Student: Which surface does this 90-residue minibinder cover on its target, a bacterial hemerythrin-like domain-containing protein?

Target: MRPGRPCAARASKRRHPHHPRHAALRQGASGQRTLQGGESMDAIALLKADHKTAEQLFRKFEKAGPNAHKLKRRLVDQMVTELAVHAVIEEQVFYPAVRSRSEELGPDVLRSLEEHHVVKWLLAELDGMSPEAERFDAKVQVLMENVRAHVLQEESDLFPALKKVFRPQELRTMGDVLEMSRKAAPTRPHPMAPDTPPGNLVVGAVSAVMDMGRDALRAARRKATTKVRSVASRGPGQVVREMAGAEASGP

Starting binder: SRNKQIAFIGFLLNAIAMFLGAVAARQAAGKNATKANIKEHKKLVKKHDKLVDKYDKVDDDTPNDDVDELSREVLKLFAKLYKLHKRVFQ

In silico complex, binder last:
């Protein structure tokens, strides 16, 4: 016998996180941590703080009751934003810097990039998923397991090795670059996007706007890319300088 | 070491180019595009171009003092860009 009202007839819509607050989540997640003590955080400290933020979200999710659907949706929205921004700034700034400084750490970076691919796909699937879906909790559990394993590898292996490769001032400067990258980073995962520079830049719209001006300046700048390539590993600067050509012609 | 210092200068010049592009895009979208911010952006672009030209001329014969000076100039440029970026992205 069917009940006289559907089970979903309660006025609260379980699926009514109606639209994300991209700007608010971004501001809350990124803007405060790097400047709390007056000095900028170094890159390792900044990335560890992001890992701690993710872990706090995971613990809150694990403490949520099985039927706390609104809370779970909100927590996963925060996970998606925090982890998407974190992954992009590592891919755009941190990993290229590590690869250019140390060939010995290259395999560790490549492993981390593959772990990022897995995490970004899980985030993309969760980003529109109902918290009442049969596999929602299981997918979040798999996400948490993958992120925790990734964090452990970075903090136990990669980060300690960096202190031997970078001077303290270089780590602080890299931290400032990471902080700046947050402001332009996408707040949603794009697992099909390239995960290395130059193609993984958040500036897709910037690239399109600058393509027309870049061709005129590219001829003047081609000599610069040869020397940068010979000294540093192939990386983001070659393409970013090409994108920056419209800036040289700007106002 | 000298080679590591040169590699980090290159990395930072690349990051600066990326953020100069991001500032340009933000200002083109009408966000915090004051006359002062636009003027500062143009100035930093010109300085970046000059420092890239200097970087491209670095070779095995370049004196260590010249590499050190280049490093200081790139760090000064980055500090100015950092301030501009904060104003434009606030």

Tutor: Binder helices 1 and 3 cover a largely hydrophobic helical patch, including target Val93, Val177 and Met180, with charged residues around it. Nothing here is measured: structures and binding effects are all predictions. Each mutant is compared with the template, the best design so far.

Student: Binder Leu20 in helix 1 and Asp56 in helix 2 make no lasting target contact. Do L20K and D56N weaken the interaction?

Tutor: Yes, the predicted interaction weakens greatly. No reliable pose emerges, so contacts cannot explain why.

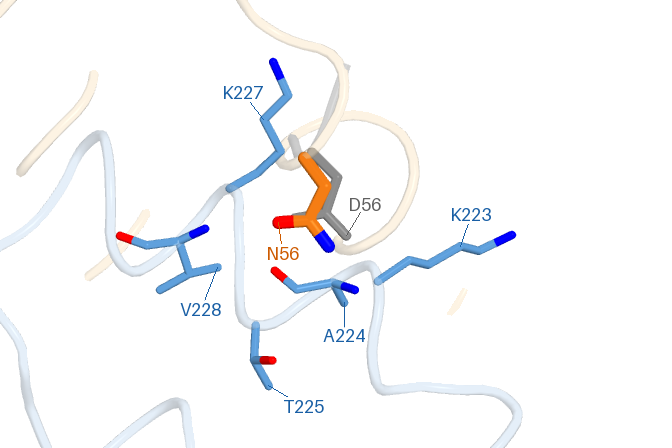
D56N on the template's pose near target Lys223 and Lys227, with the old side chain gray, the new orange and target residues blue. Here and below, any dashes link polar atoms that lie close in one sampled model; the text follows the consensus of the predictions, so the two can differ.

Student: Binder Tyr82 in helix 3 rests against target Asp176 and Met180 and hydrogen-bonds to Glu179. How does Y82K change predicted affinity?

Tutor: It rises sharply, making this the template. In a different pose, Lys82 still touches target Asp176 and Met180 and gains a salt bridge to Asp176. Lysine probably suits this spot because its carbon chain packs while its tip pairs with the acid.

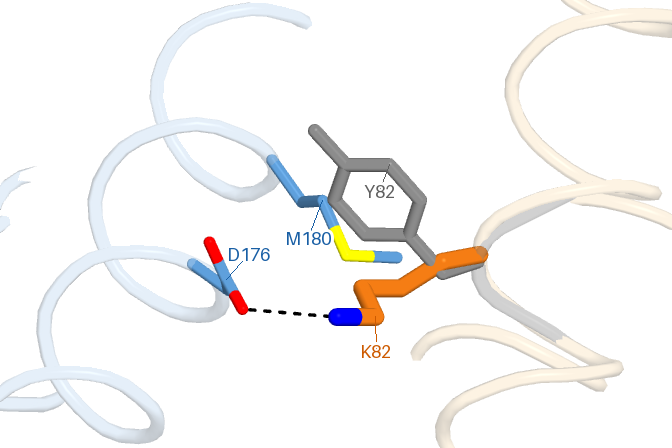
Y82K beside target Asp176 and Met180.

Student: K82T replaces that bridging lysine, and K42L changes a helix 2 residue without steady target contact. What happens to the bound state?

Tutor: It is predicted to be strongly destabilised, with no dependable pose. Short, neutral threonine cannot form the salt bridge, a plausible cause, though K42L may contribute.

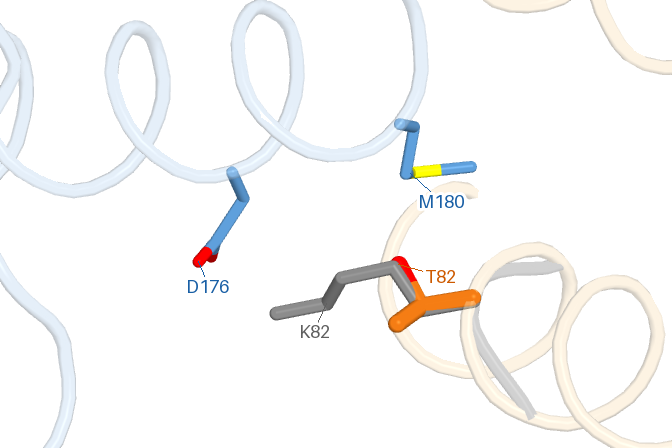
K82T on the template's pose, near target Asp176 and Met180.

Student: In helix 1, Lys4 contacts target Arg101, including a backbone hydrogen bond, and Leu12 lies against target Thr173. If I order K4D with V12L, should I expect better or worse binding?

Tutor: Better; predicted binding improves, and both substitutions carry forward. In a shifted pose, Asp4 keeps those contacts and adds a salt bridge to target Arg101, while Val12 only grazes Thr173. Replacing like charges with opposite ones probably helps, but the substitutions come together.

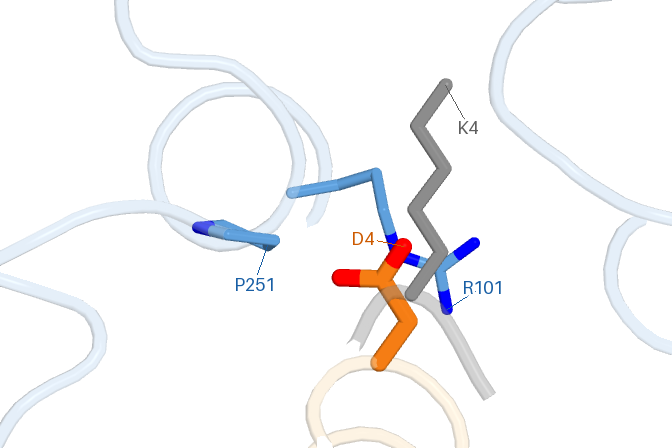
K4D with target Arg101 and Pro251.

Student: In helix 1, Gly10 brushes target Val239 and Ala17 has no regular partner. Estimate whether G10V with A17F improves, impairs or maintains binding.

Tutor: It likely maintains predicted binding, so the template stays. The pose changes, but Val10 finds no steady contact and Phe17 merely skims target Leu201, so the extra bulk apparently buries little.

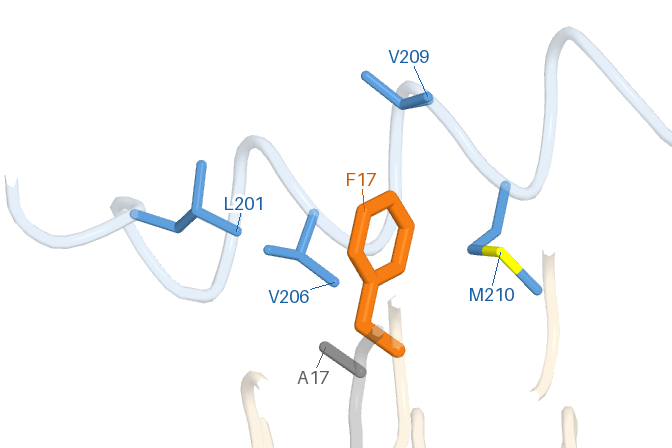
A17F near target Leu201, Val206, Val209 and Met210.

Student: Asn14 in helix 1 lightly touches target Leu201, Pro236, Gly237 and Val240. Does N14H weaken the interaction?

Tutor: No, the modelled interaction is essentially unaffected. The pose shifts and His14 loses those glancing contacts, suggesting they contribute little. Asn14 stays.

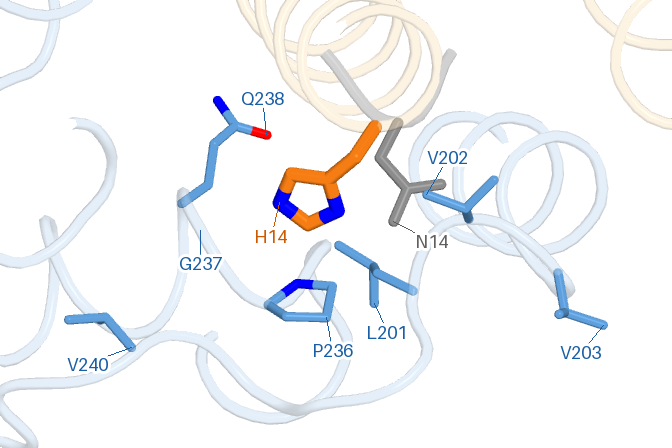
N14H near target Leu201, Pro236, Gly237 and Val240.

Student: Phe19 in helix 1 covers target Val177, Met180 and Ser181. Describe the change in predicted affinity from F19L.

Tutor: Predicted affinity rises, and Leu19 joins the template. It contacts only target Met180, in a different pose. The contacts alone don't explain the gain; perhaps a smaller hydrophobic side chain lets the helix settle better.

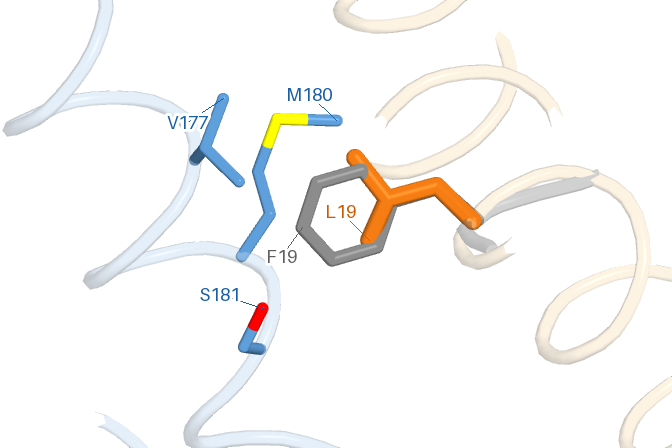
F19L beside target Val177, Met180 and Ser181.

Student: In helix 1, Phe8 meets target Glu170, Thr173 and Met174, and Asn14 now meets target Val206. Phe89 in helix 3 leans on target Lys183 and Ala184. How do F8H, N14W and F89E affect the bound state?

Tutor: The computed bound state is severely destabilised, leaving no trustworthy pose. Making two packing phenylalanines polar probably costs hydrophobic contact, and tryptophan might crowd its neighbours, but no single substitution can be blamed.

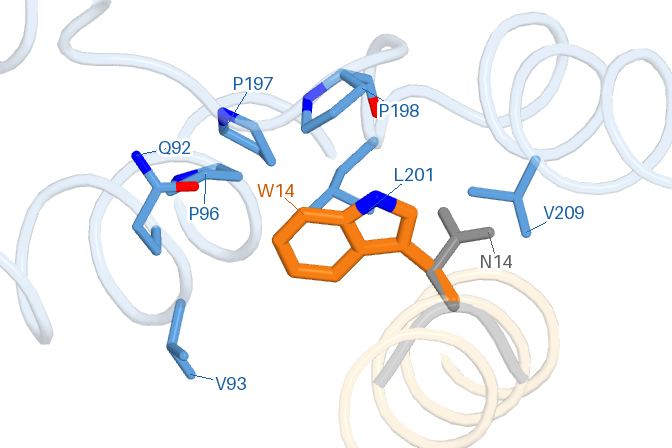
N14W on the template's pose, near target Val93, Pro96, Pro197 and Leu201.

Student: Binder Val12 grazes target Thr173. His85 in helix 3 touches target Met180 and Lys183, hydrogen-bonding to the methionine's backbone. Would V12L with H85F bind better or worse?

Tutor: Neither; the prediction is about the same, so the template stands. In a shifted pose, Leu12 sits against target Thr173, and Phe85 keeps both neighbours without the hydrogen bond. Added packing may offset that loss.

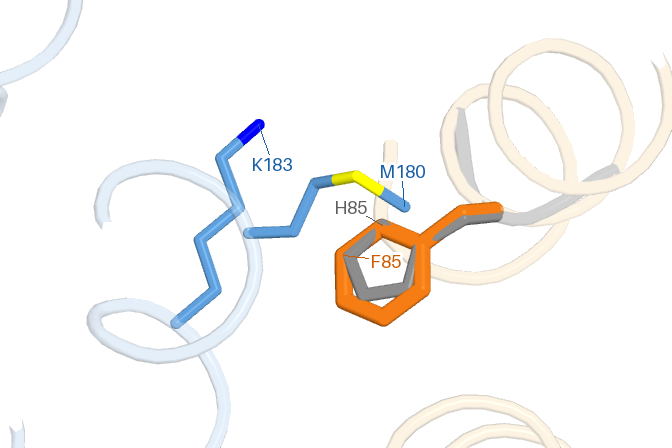
H85F beside target Met180 and Lys183.

Student: In helix 1, Met18 just reaches target Val93, Val177 and Ser181, while Arg26 has no stable contact. What is your estimate for M18R with R26A?

Tutor: Binding is expected to hold, and neither is kept. In a changed pose, Arg18 hydrogen-bonds to target Ser181 and Ala26 stays unengaged. That bond may only repay the cost of drawing arginine away from water.

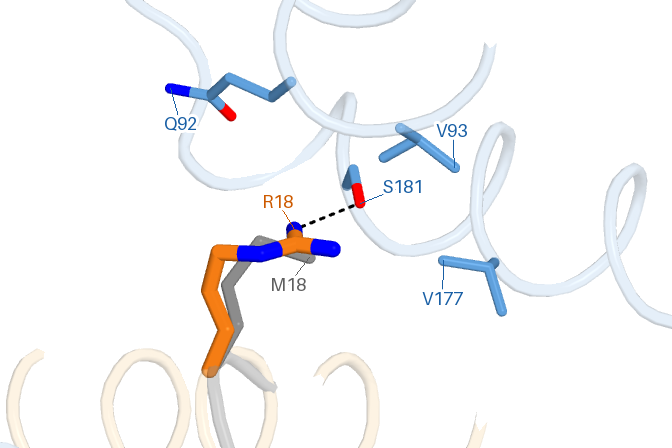
M18R near target Gln92, Val93, Val177 and Ser181.

Student: Phe11 in helix 1 nestles against target Val93, Ala97 and Met174. Does F11W, combined with the V12L and H85F described earlier, weaken the interaction?

Tutor: No, the predicted interaction tightens, and all three enter the template. The pose shifts, with Leu12 and Phe85 packing as in the double mutant. Trp11 keeps the old contacts, adds target Pro96 and Val177, and hydrogen-bonds to Val93's backbone. Since the other two were neutral together, the gain points to tryptophan, probably through its larger ring and NH donor.

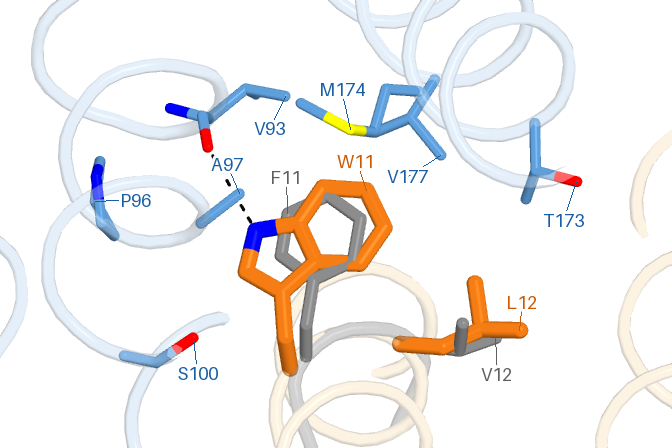
F11W and V12L among target Val93, Pro96, Ala97, Thr173, Met174 and Val177.

Student: Binder Asn14 now hydrogen-bonds to target Val202's backbone, Ala15 touches target Val177, and Phe89 meets target Lys183 and Ala184. How does predicted affinity respond to N14F, A15V and F89R?

Tutor: It falls, so the template stays. In a different pose, Phe14 trades the hydrogen bond for contact with target Pro197 and Val209, Val15 still meets target Val177, and Arg89 lies against positively charged target Lys183. Repulsion and the lost bond could both contribute.

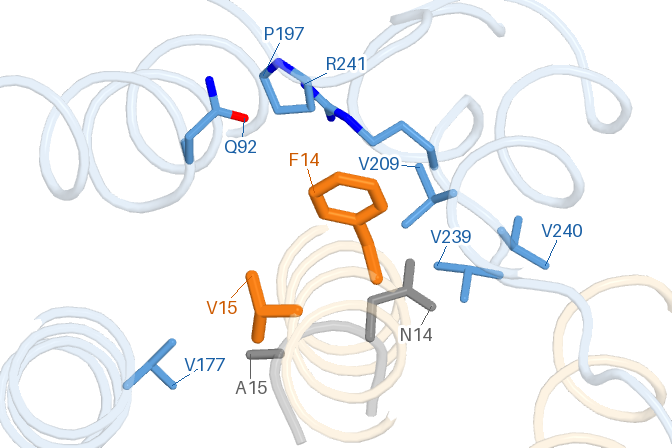
N14F and A15V near target Val177, Pro197 and Val209.

Student: Asp49 in helix 2 has no persistent target contact in this template. How would you characterise the impact of D49F?

Tutor: The modelled bound state is about as stable, although the pose shifts. Phe49 finds no partner either, which probably explains it. Asp49 stays.

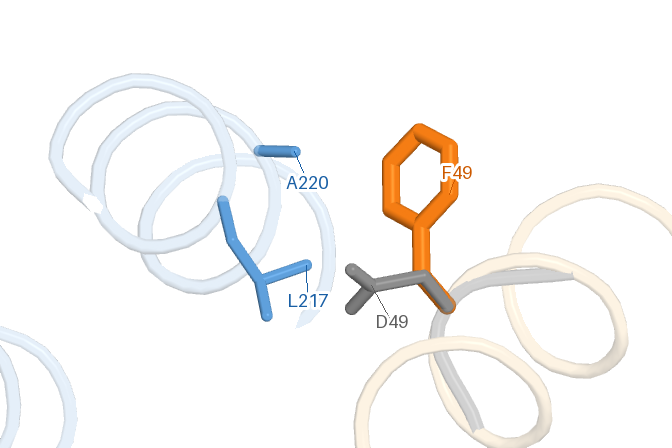
D49F with target Leu217 and Ala220.

Student: Phe78 in helix 3 spans target Thr173, Asp176, Val177 and Met180. Ala24 in helix 1 and Val45 in helix 2 lack steady contacts. Do A24E, V45I and F78H improve, impair or maintain binding?

Tutor: They likely maintain predicted binding, and none is kept. In another pose, His78 hydrogen-bonds to target Asp176, perhaps compensating for lost packing. Glu24 brushes target Met212, and Ile45 remains unengaged.

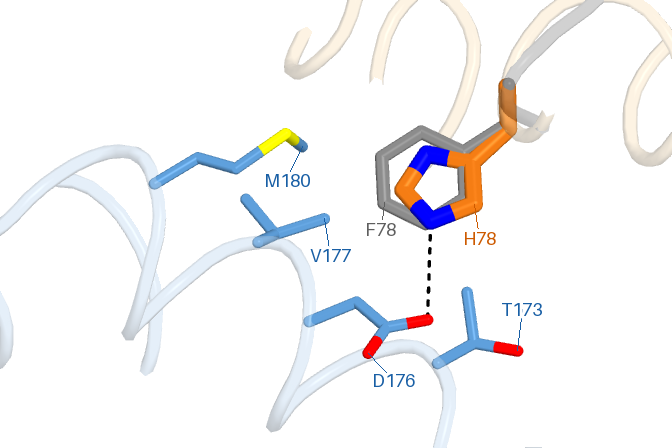
F78H beside target Thr173, Asp176, Val177 and Met180.

Student: Which design is best overall?

Tutor: The one carrying K4D, F11W, F19L, Y82K and H85F, with position 12 back at leucine. It has a confidently modelled interface and is predicted to bind far better than the start.

Final binder: SRNDQIAFIGWLLNAIAMLLGAVAARQAAGKNATKANIKEHKKLVKKHDKLVDKYDKVDDDTPNDDVDELSREVLKLFAKLKKLFKRVFQ

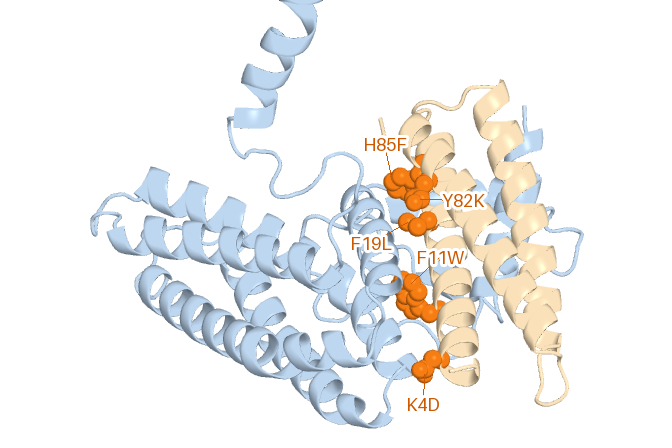
The final complex, with the target pale blue, the binder pale orange and side chains differing from the start as orange spheres.

Student: What does this target want from a binder?

Tutor: The predictions favor hydrophobic packing edged by complementary charges. On helix 1, that means Trp11 between target Val93 and Met174, supported by Phe8, Leu12 and Ala15, with leucine preferred over phenylalanine at 19. On helix 3, Phe78, Phe85 and Phe89 follow the target from Thr173 to Ala184, though histidine appears tolerable at 78 and 85. They also favor an acid at binder position 4 facing target Arg101, and lysine at 82 facing target Asp176.

With less certainty, because those substitutions came in groups, they argue against threonine at 82, histidine at 8, large aromatics at 14, charges at 89, and L20K with D56N.